# Fitting a helical minibinder to a CoA-binding domain protein

How do you hold on to a greasy patch with a charged rim? That is the problem posed by our target, a CoA-binding domain-containing protein from Sulfolobales. At this site, leucine, valine, isoleucine and tyrosine lie among lysines, glutamates and exposed loop backbone, and a binder has to accommodate them all.

Here is the target: MSSEDELIKYILENYKNIATIGFSKDPSKPAHQVPKFLISKGYNVYPVNPSADEILGRKSYKSLLEIPDKIDVVEVFRPSSEVPKIVDEVLERVKQKGDVKVIWLQEGIRNDEAAEKARKAGLIVIQDRCMYKEYMKKIGRVENPPPVSKIE

And here is our starting minibinder, 88 residues long: SEEERRRRARMRAIYIIVLQILEQLKEEAEQNGSGLTAEEISDLIRRFRRGRGNREAYRRIIRQLMRRYPNQPVLQARLRQFLRELDQ

The predicted pose of the binder on its target:
């Protein structure tokens, strides 16, 4: 198991408070389906979506900085071009509140320069990995999980 | 035991993450020449690896980083988190 795979397993086992930037209201999208899956597994998920007041019965925050609760993981469902601004927001939150340990960029989302900046500050950065698929592989022990759209 | 397994997993995660911080600081020192020199950071890496699995060795390296980077508030916050985790 690689060092990244070991960190991924550790994150999923030990960090339960997740802020999801780009949490979609559209139930057909992975940006809705993956955080819904995480909720079903006992994670405390906080939507961050300025276009919504509420998603899945949970208050939707306009920004990461507005969440009063402790956050361990920032899950990102936003384009790669937005990641630098998201990293800066995470670093500001760490400075203000002393929380957040992980930035998790979902499948198809990568920005190596921004990731390097966050890692230098002591954060774990996971890029281009689906939290649902990693949970199924590392916690659920399912090597080839079905698409998240088929979980009901 | 389950407690023993959890403690080992925590120590391994701290090792991986702190080593990543040290490698990133070394790369920055090579490019920009700010802070500790790349040679000084290489020495910290060697000492950290030598102390793998030893909580006091980890604390010593973490405290050294806190002293040598006093004006990096985000890094300071994360280093304080590691010290708290080592006490668990």
């Amino acid at each position: 198991m690689s060092s990244e795979d070991e960190l991924i397993k550790y994150i999923l086992e030990n960090y339960k408070n997740i802020a999801t930037i780009g949490f979609s209201k559209d139930p057909s999208k992975p940006a809705h389906q993956v955080p819904k899956f995480l909720i079903s597994k006992g994670y405390n998920v906080y939507p961050v979506n300025p276009s919504a007041d509420e998603i899945l019965g949970r208050k939707s925050y306009k920004s990461l900085l507005e969440i009063p609760d402790k956050i361990d993981v920032v899950e990102v469902f936003r384009p790669s071009s937005e990641v630098p601004k998201i990293v800066d927001e995470v670093l500001e939150r760490v400075k203000q509140k002393g929380d957040v340990k992980v930035i998790w960029l979902q499948e198809g989302i990568r920005n190596d320069e921004a990731a390097e900046k966050a890692r230098k500050a002591g954060l774990i950065v996971i890029q281009d990995r689906c939290m649902y698929k990693e949970y199924m592989k590392k916690i659920g022990r399912v090597e080839n999980p079905p698409p998240v759209s088929k979980i009901e | 035991s389950e407690e023993e397994r959890r403690r080992r997993a925590r120590m391994r995660a701290i090792y991986i993450i702190v080593l990543q911080i040290l490698e990133q600081l070394k790369e920055e020192a090579e490019q920009n020449g700010s802070g500790l020199t790349a040679e000084e950071i290489s020495d910290l890496i060697r000492r950290f690896r030598r102390g793998r699995g030893n909580r006091e060795a980890y604390r010593r390296i973490i405290r050294q980083l806190m002293r040598r980077y006093p004006n990096q508030p985000v890094l300071q916050a994360r280093l304080r988190q590691f010290l708290r985790e080592l006490d668990q």

All structures and binding effects here are model predictions, and experiments might show otherwise.

The binder presents helices 1 and 4 to the site. A script chooses the mutations, and each mutant is built on the running best and compared with it. A tie leaves the running best in place.

## Q24L

The predicted effect of Q24L on target engagement is a large improvement over the starting design. In helix 1, the binder's glutamine lies against target R119 and K120, and leucine keeps the same neighbours. Why would that help? Arginine and lysine have long hydrocarbon stems beneath their charged tips, and leucine probably covers those stems better than a polar amide does. We carry Q24L forward.

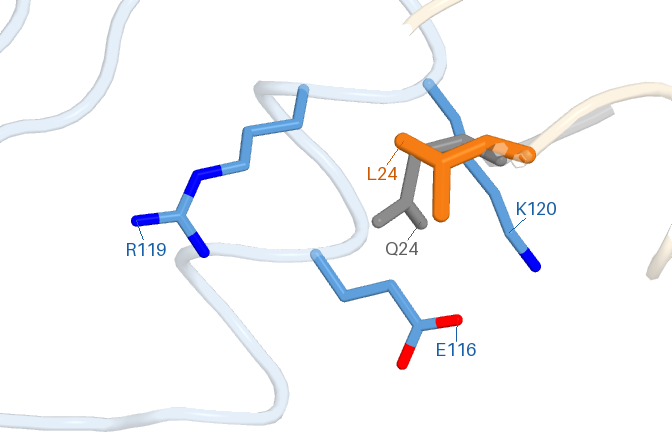
Q24L beside target E116, R119 and K120, with the old side chain in gray, the new one in orange and target residues in blue. In every panel, a dashed line is a polar contact in that particular model; the text counts only contacts that most of the models share.

## I16L

Introducing I16L leaves predicted affinity essentially unchanged. This helix 1 isoleucine meets target S3, E6 and L7, while leucine reaches S3 and L7 but not E6. Both isomers offer hydrocarbon to L7, which may be what counts. We keep isoleucine.

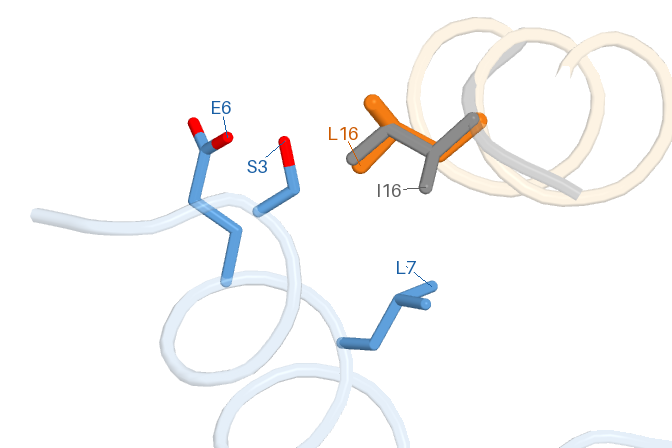
I16L with target S3, E6 and L7.

## I17K + P73V + R78Q

After I17K + P73V + R78Q, the binder is expected to bind far more loosely, and it has no reliable modelled placement. Consider what these residues do in the running best. I17 rests on target L7 and I124, and P73 on target K95. R78 lies along target K101 and G122, hydrogen bonding to the G122 backbone. A charge among hydrophobic residues could be costly, as could shortening the arginine, but we cannot separate the mutations.

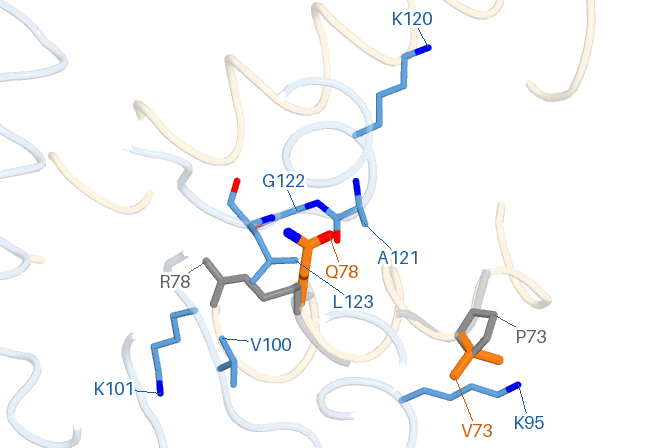
R78Q and P73V laid onto the earlier design's pose, near target K95, K101 and G122.

## E85D

In the E85D mutant, predicted recognition of the target matches the running best. The helix 4 glutamate only grazes target Y10, Y15 and K101, and the shorter aspartate makes no lasting contact. There seems to be little here to lose.

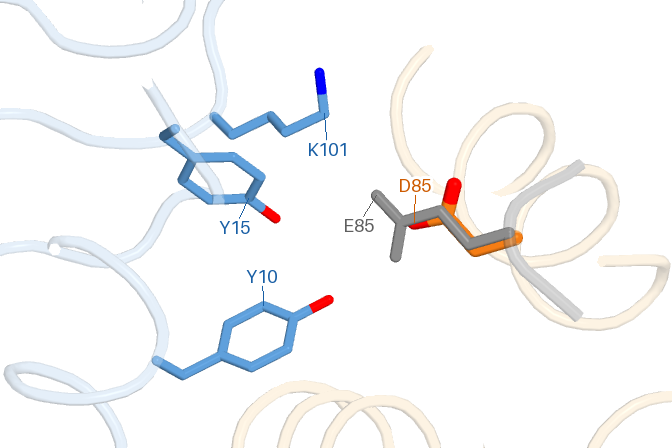
E85D near target Y10, Y15 and K101.

## P73E

With P73E, computed target engagement is comparable to the running best. Glutamate, early in helix 4, keeps proline's contact with target K95 and adds a salt bridge to it. That sounds attractive, but an exposed ion pair competes with water, which may cancel the gain. Proline stays.

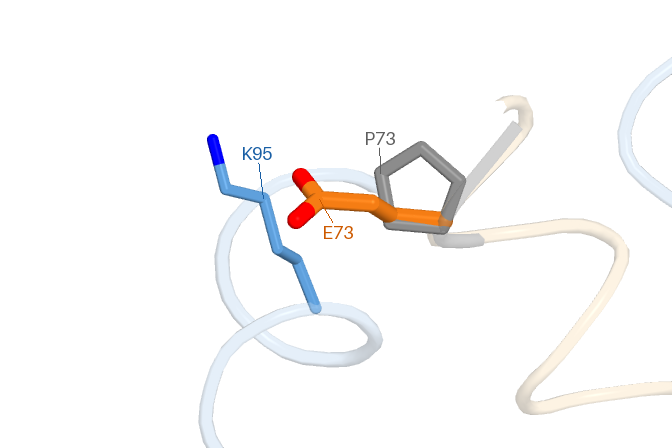
P73E and target K95.

## R12S + I16V + R78V

Introducing R12S + I16V + R78V sharply lowers predicted affinity, leaving no trustworthy arrangement of the complex. In the running best, R12 forms a salt bridge with target E6, I16 covers target S3, E6 and L7, and R78 bonds to the target's G122 backbone. All the replacements are shorter, and valine's side chain cannot donate a hydrogen bond. Any of these changes could contribute.

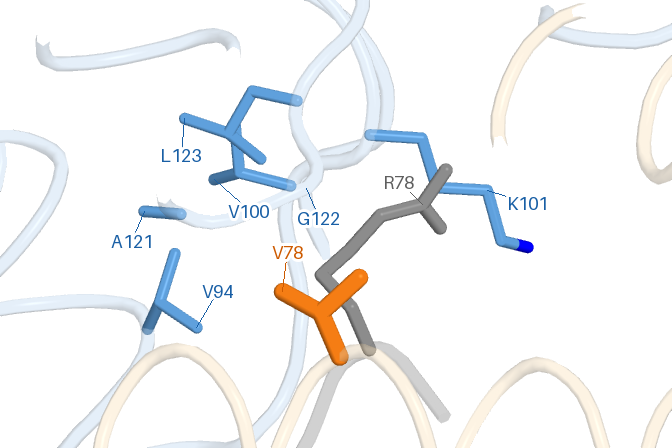
R78V with target V94, K101, G122 and L123.

## R10I + A13Y + F82N

After R10I + A13Y + F82N, the prediction is much looser binding. Binder R10 and A13 both start against target Y10. Isoleucine hardly reaches that ring, while the new tyrosine extends across Y10, K101 and I124. At position 82, asparagine loses phenylalanine's faint contact with target G122.

Now look at the rest of the binder. I17 trades target L7 for G122, I16 leaves S3, and R78 loses its backbone hydrogen bond. Q20 gains contact and a backbone hydrogen bond with target R119, without rescuing the mutant. Perhaps the bulky tyrosine levers the binder out of position, though it is never tested alone.

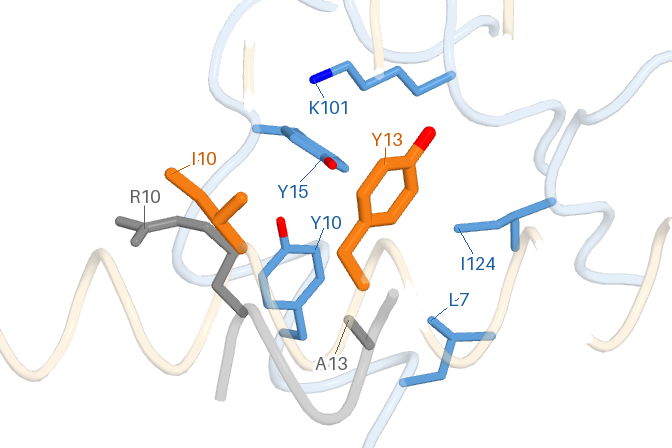
A13Y and R10I around target L7, Y10, K101 and I124.

## R5T + E27V + R84K

In the R5T + E27V + R84K mutant, modelled recognition is about equal to the running best. Position 5 has no steady hold on the target in either form, and lysine at 84 gives up a marginal contact with target G98. E27V removes a negative charge near target E116, yet the set brings no gain, so that repulsion may be mild.

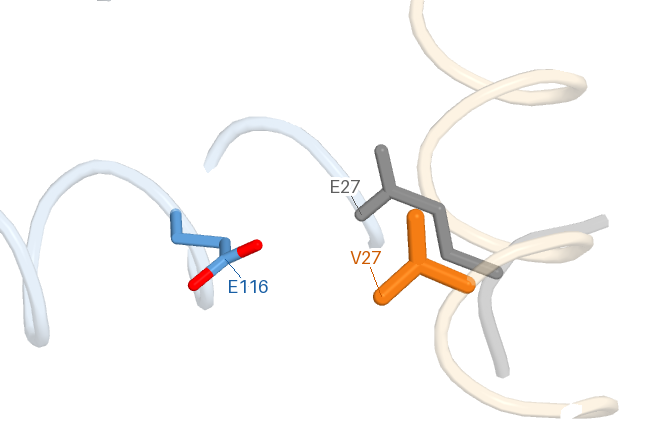
E27V beside target E116.

## R12Y + A13P + L24P

Under R12Y + A13P + L24P, predicted engagement falls far below the running best. Tyrosine replaces the salt bridge to target E6 with hydrogen bonds to E6 and the S3 backbone, and also touches L7. P13 meets target L7 as well as Y10, and P24 meets E116 and K120 but loses R119, which binder Q20 now touches.

Meanwhile, binder I16 and I17 both lose target L7, and I16 loses S3. Proline lacks the backbone NH that a helix needs, so a distorted helix 1 is a plausible explanation.

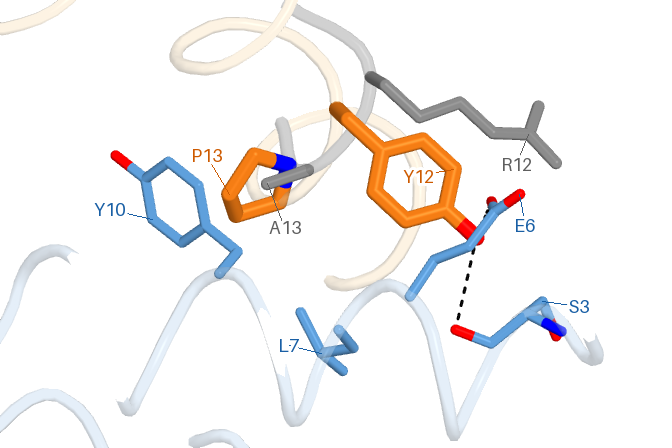
R12Y and A13P facing target S3, E6, L7 and Y10.

## I21A

Introducing I21A increases predicted affinity. Isoleucine sits against target G122, whereas alanine touches K120. The neighbours respond too: binder I17 now reaches G122, and L25 and E28 settle against K120. Removing bulk apparently lets helix 1 fit more closely. I21A joins Q24L in the running best.

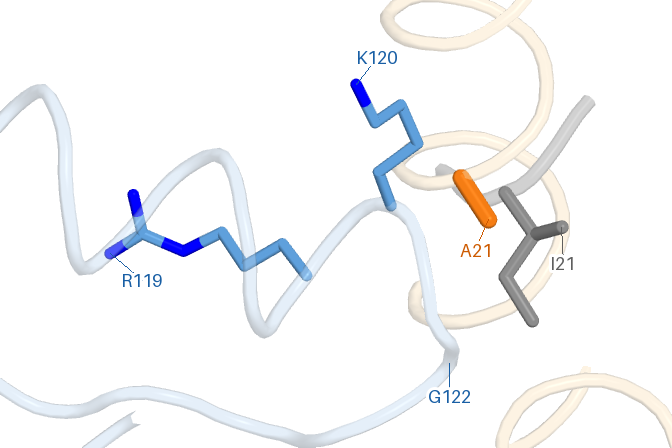
I21A near target R119, K120 and G122.

## R78D

After R78D, the binder is expected to bind far more weakly, with no dependable docked position. Here we have position 78 changed by itself. Arginine stretches along target K101, G122 and L123 and hydrogen bonds to the G122 backbone. Aspartate is short and negative, and cannot donate a bond to a carbonyl. Lost reach and hydrogen bonding could also help explain the earlier mutants containing glutamine or valine here.

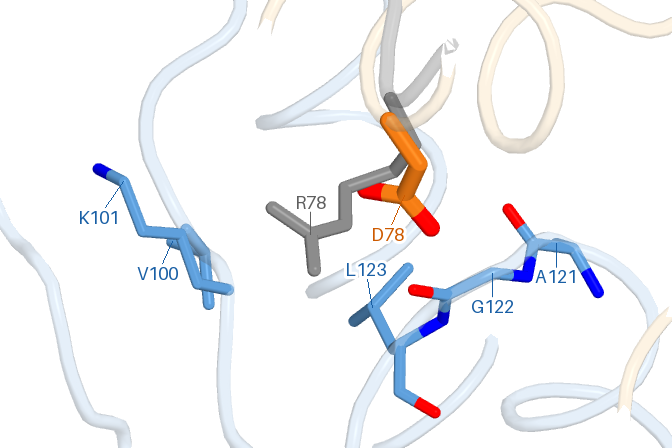
R78D laid onto the earlier design's pose, by target K101, G122 and L123.

## Q72R + A77I + Q81N

In the Q72R + A77I + Q81N mutant, predicted recognition improves on the running best. In helix 4, A77 only brushes target V94, but isoleucine rests against V94 and K95, and binder V74 gains K95 too. Position 81 swaps a faint contact with target K101 for one with G98. Loop residue 72, previously clear of the target, now puts a positive charge near K120, while binder E28 loses its packing there.

The added hydrophobic contact at 77 is the likeliest benefit, although no mutant isolates it. We carry all three forward.

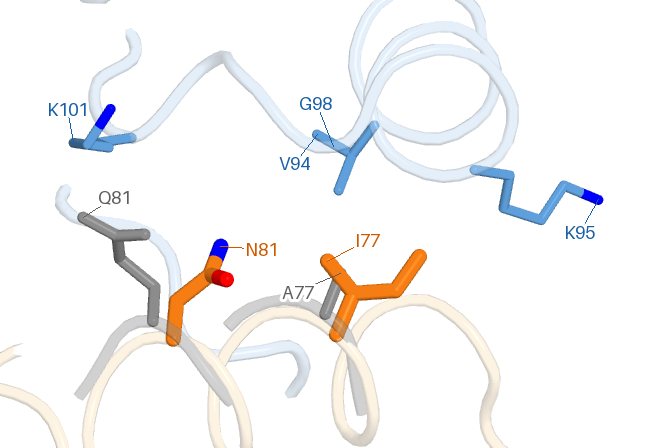
A77I and Q81N with target V94, K95, G98 and K101.

## I16L in the updated binder

On this background, I16L gives predicted engagement comparable to the running best. Both side chains meet target S3 and L7, and binder Q20 picks up target R119. Again, either isomer appears to fit, and isoleucine stays.

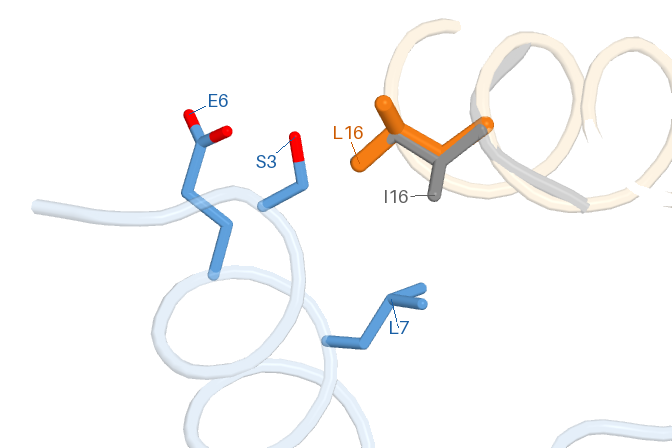
I16L facing target S3, E6 and L7.

## R72E

Introducing R72E makes no clear difference to predicted affinity. The like-charge encounter with target K120 disappears and binder E28 regains its packing on that lysine, but the new glutamate finds no steady partner. This suggests that R72 contributes little to the earlier gain. It remains by default.

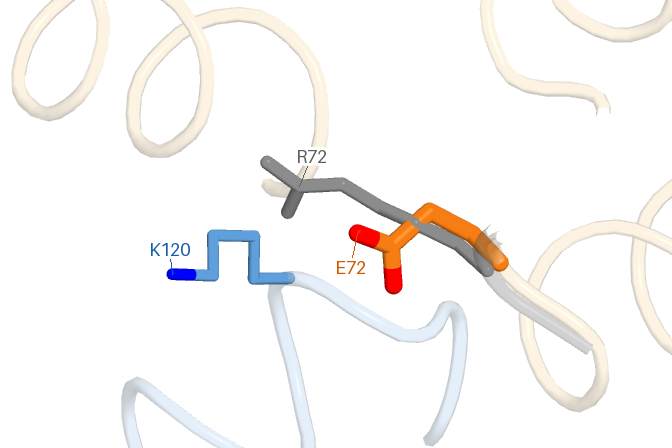
R72E near target K120.

## A13M

After A13M, the binder is expected to bind much as before. Alanine touches target Y10, and methionine adds E6 and L7, while binder R12 loses its packing against E6. A flexible chain evidently fits, but its gains may be offset next door. We keep alanine.

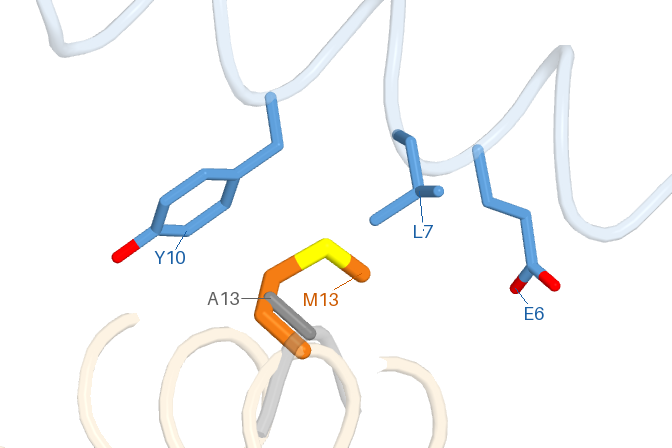
A13M among target E6, L7 and Y10.

## A13G + I16L + I17L

In the A13G + I16L + I17L mutant, predicted recognition is far poorer than in the running best, and no convincing complex emerges. Glycine removes the methyl group facing target Y10 and tends to destabilize helices. Leucine at 17 reshapes the side chain that covers target G122 and I124. Since I16L, over target S3 and L7, is tolerated alone, suspicion falls on the other mutations or on the combination.

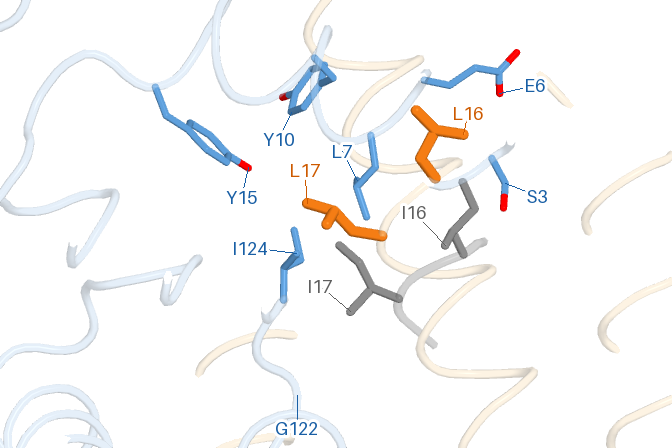
I17L and I16L with target S3, L7, G122 and I124.

## The resulting design

Our overall best carries I21A + Q24L + Q72R + A77I + Q81N. It is predicted to bind far better than the start, with a confidently modelled interface.

Its sequence is: SEEERRRRARMRAIYIIVLQALELLKEEAEQNGSGLTAEEISDLIRRFRRGRGNREAYRRIIRQLMRRYPNRPVLQIRLRNFLRELDQ

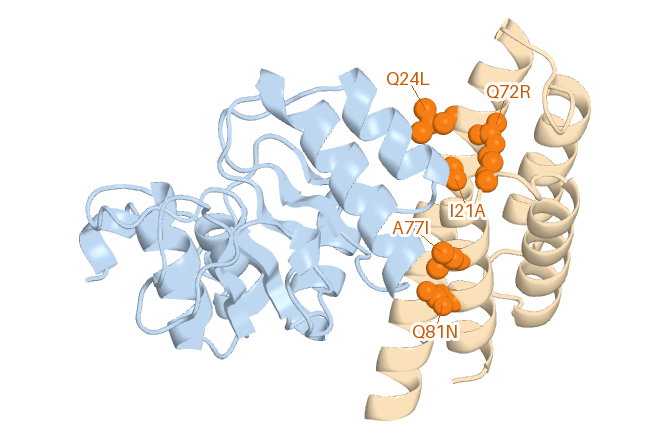
The whole final complex, with the target in pale blue, the binder in pale orange and side chains that differ from the start as orange spheres.

## What this target wants

Along helix 1, the predictions favor leucine at 24 against the stems of target R119 and K120, with a small residue at 21. Position 16 accepts isoleucine or leucine over target L7, and position 13 accepts alanine or methionine against target Y10. I17 over target I124 and R12 paired with target E6 look worth keeping, though neither is changed alone.

Along helix 4, they favor arginine at 78, reaching the target's G122 backbone. Hydrophobic side chains at 74 and probably 77 suit the patch around target V94.

What should you avoid? The predictions argue against aspartate at 78 and, less directly, against other short residues there, proline or glycine within helix 1, lysine at 17 and tyrosine at 13. Adjusting charges at the rim, at binder positions 27, 72 and 73, brings no clear predicted gain. What the models favor is a close hydrophobic fit that preserves the arginine's backbone hydrogen bond.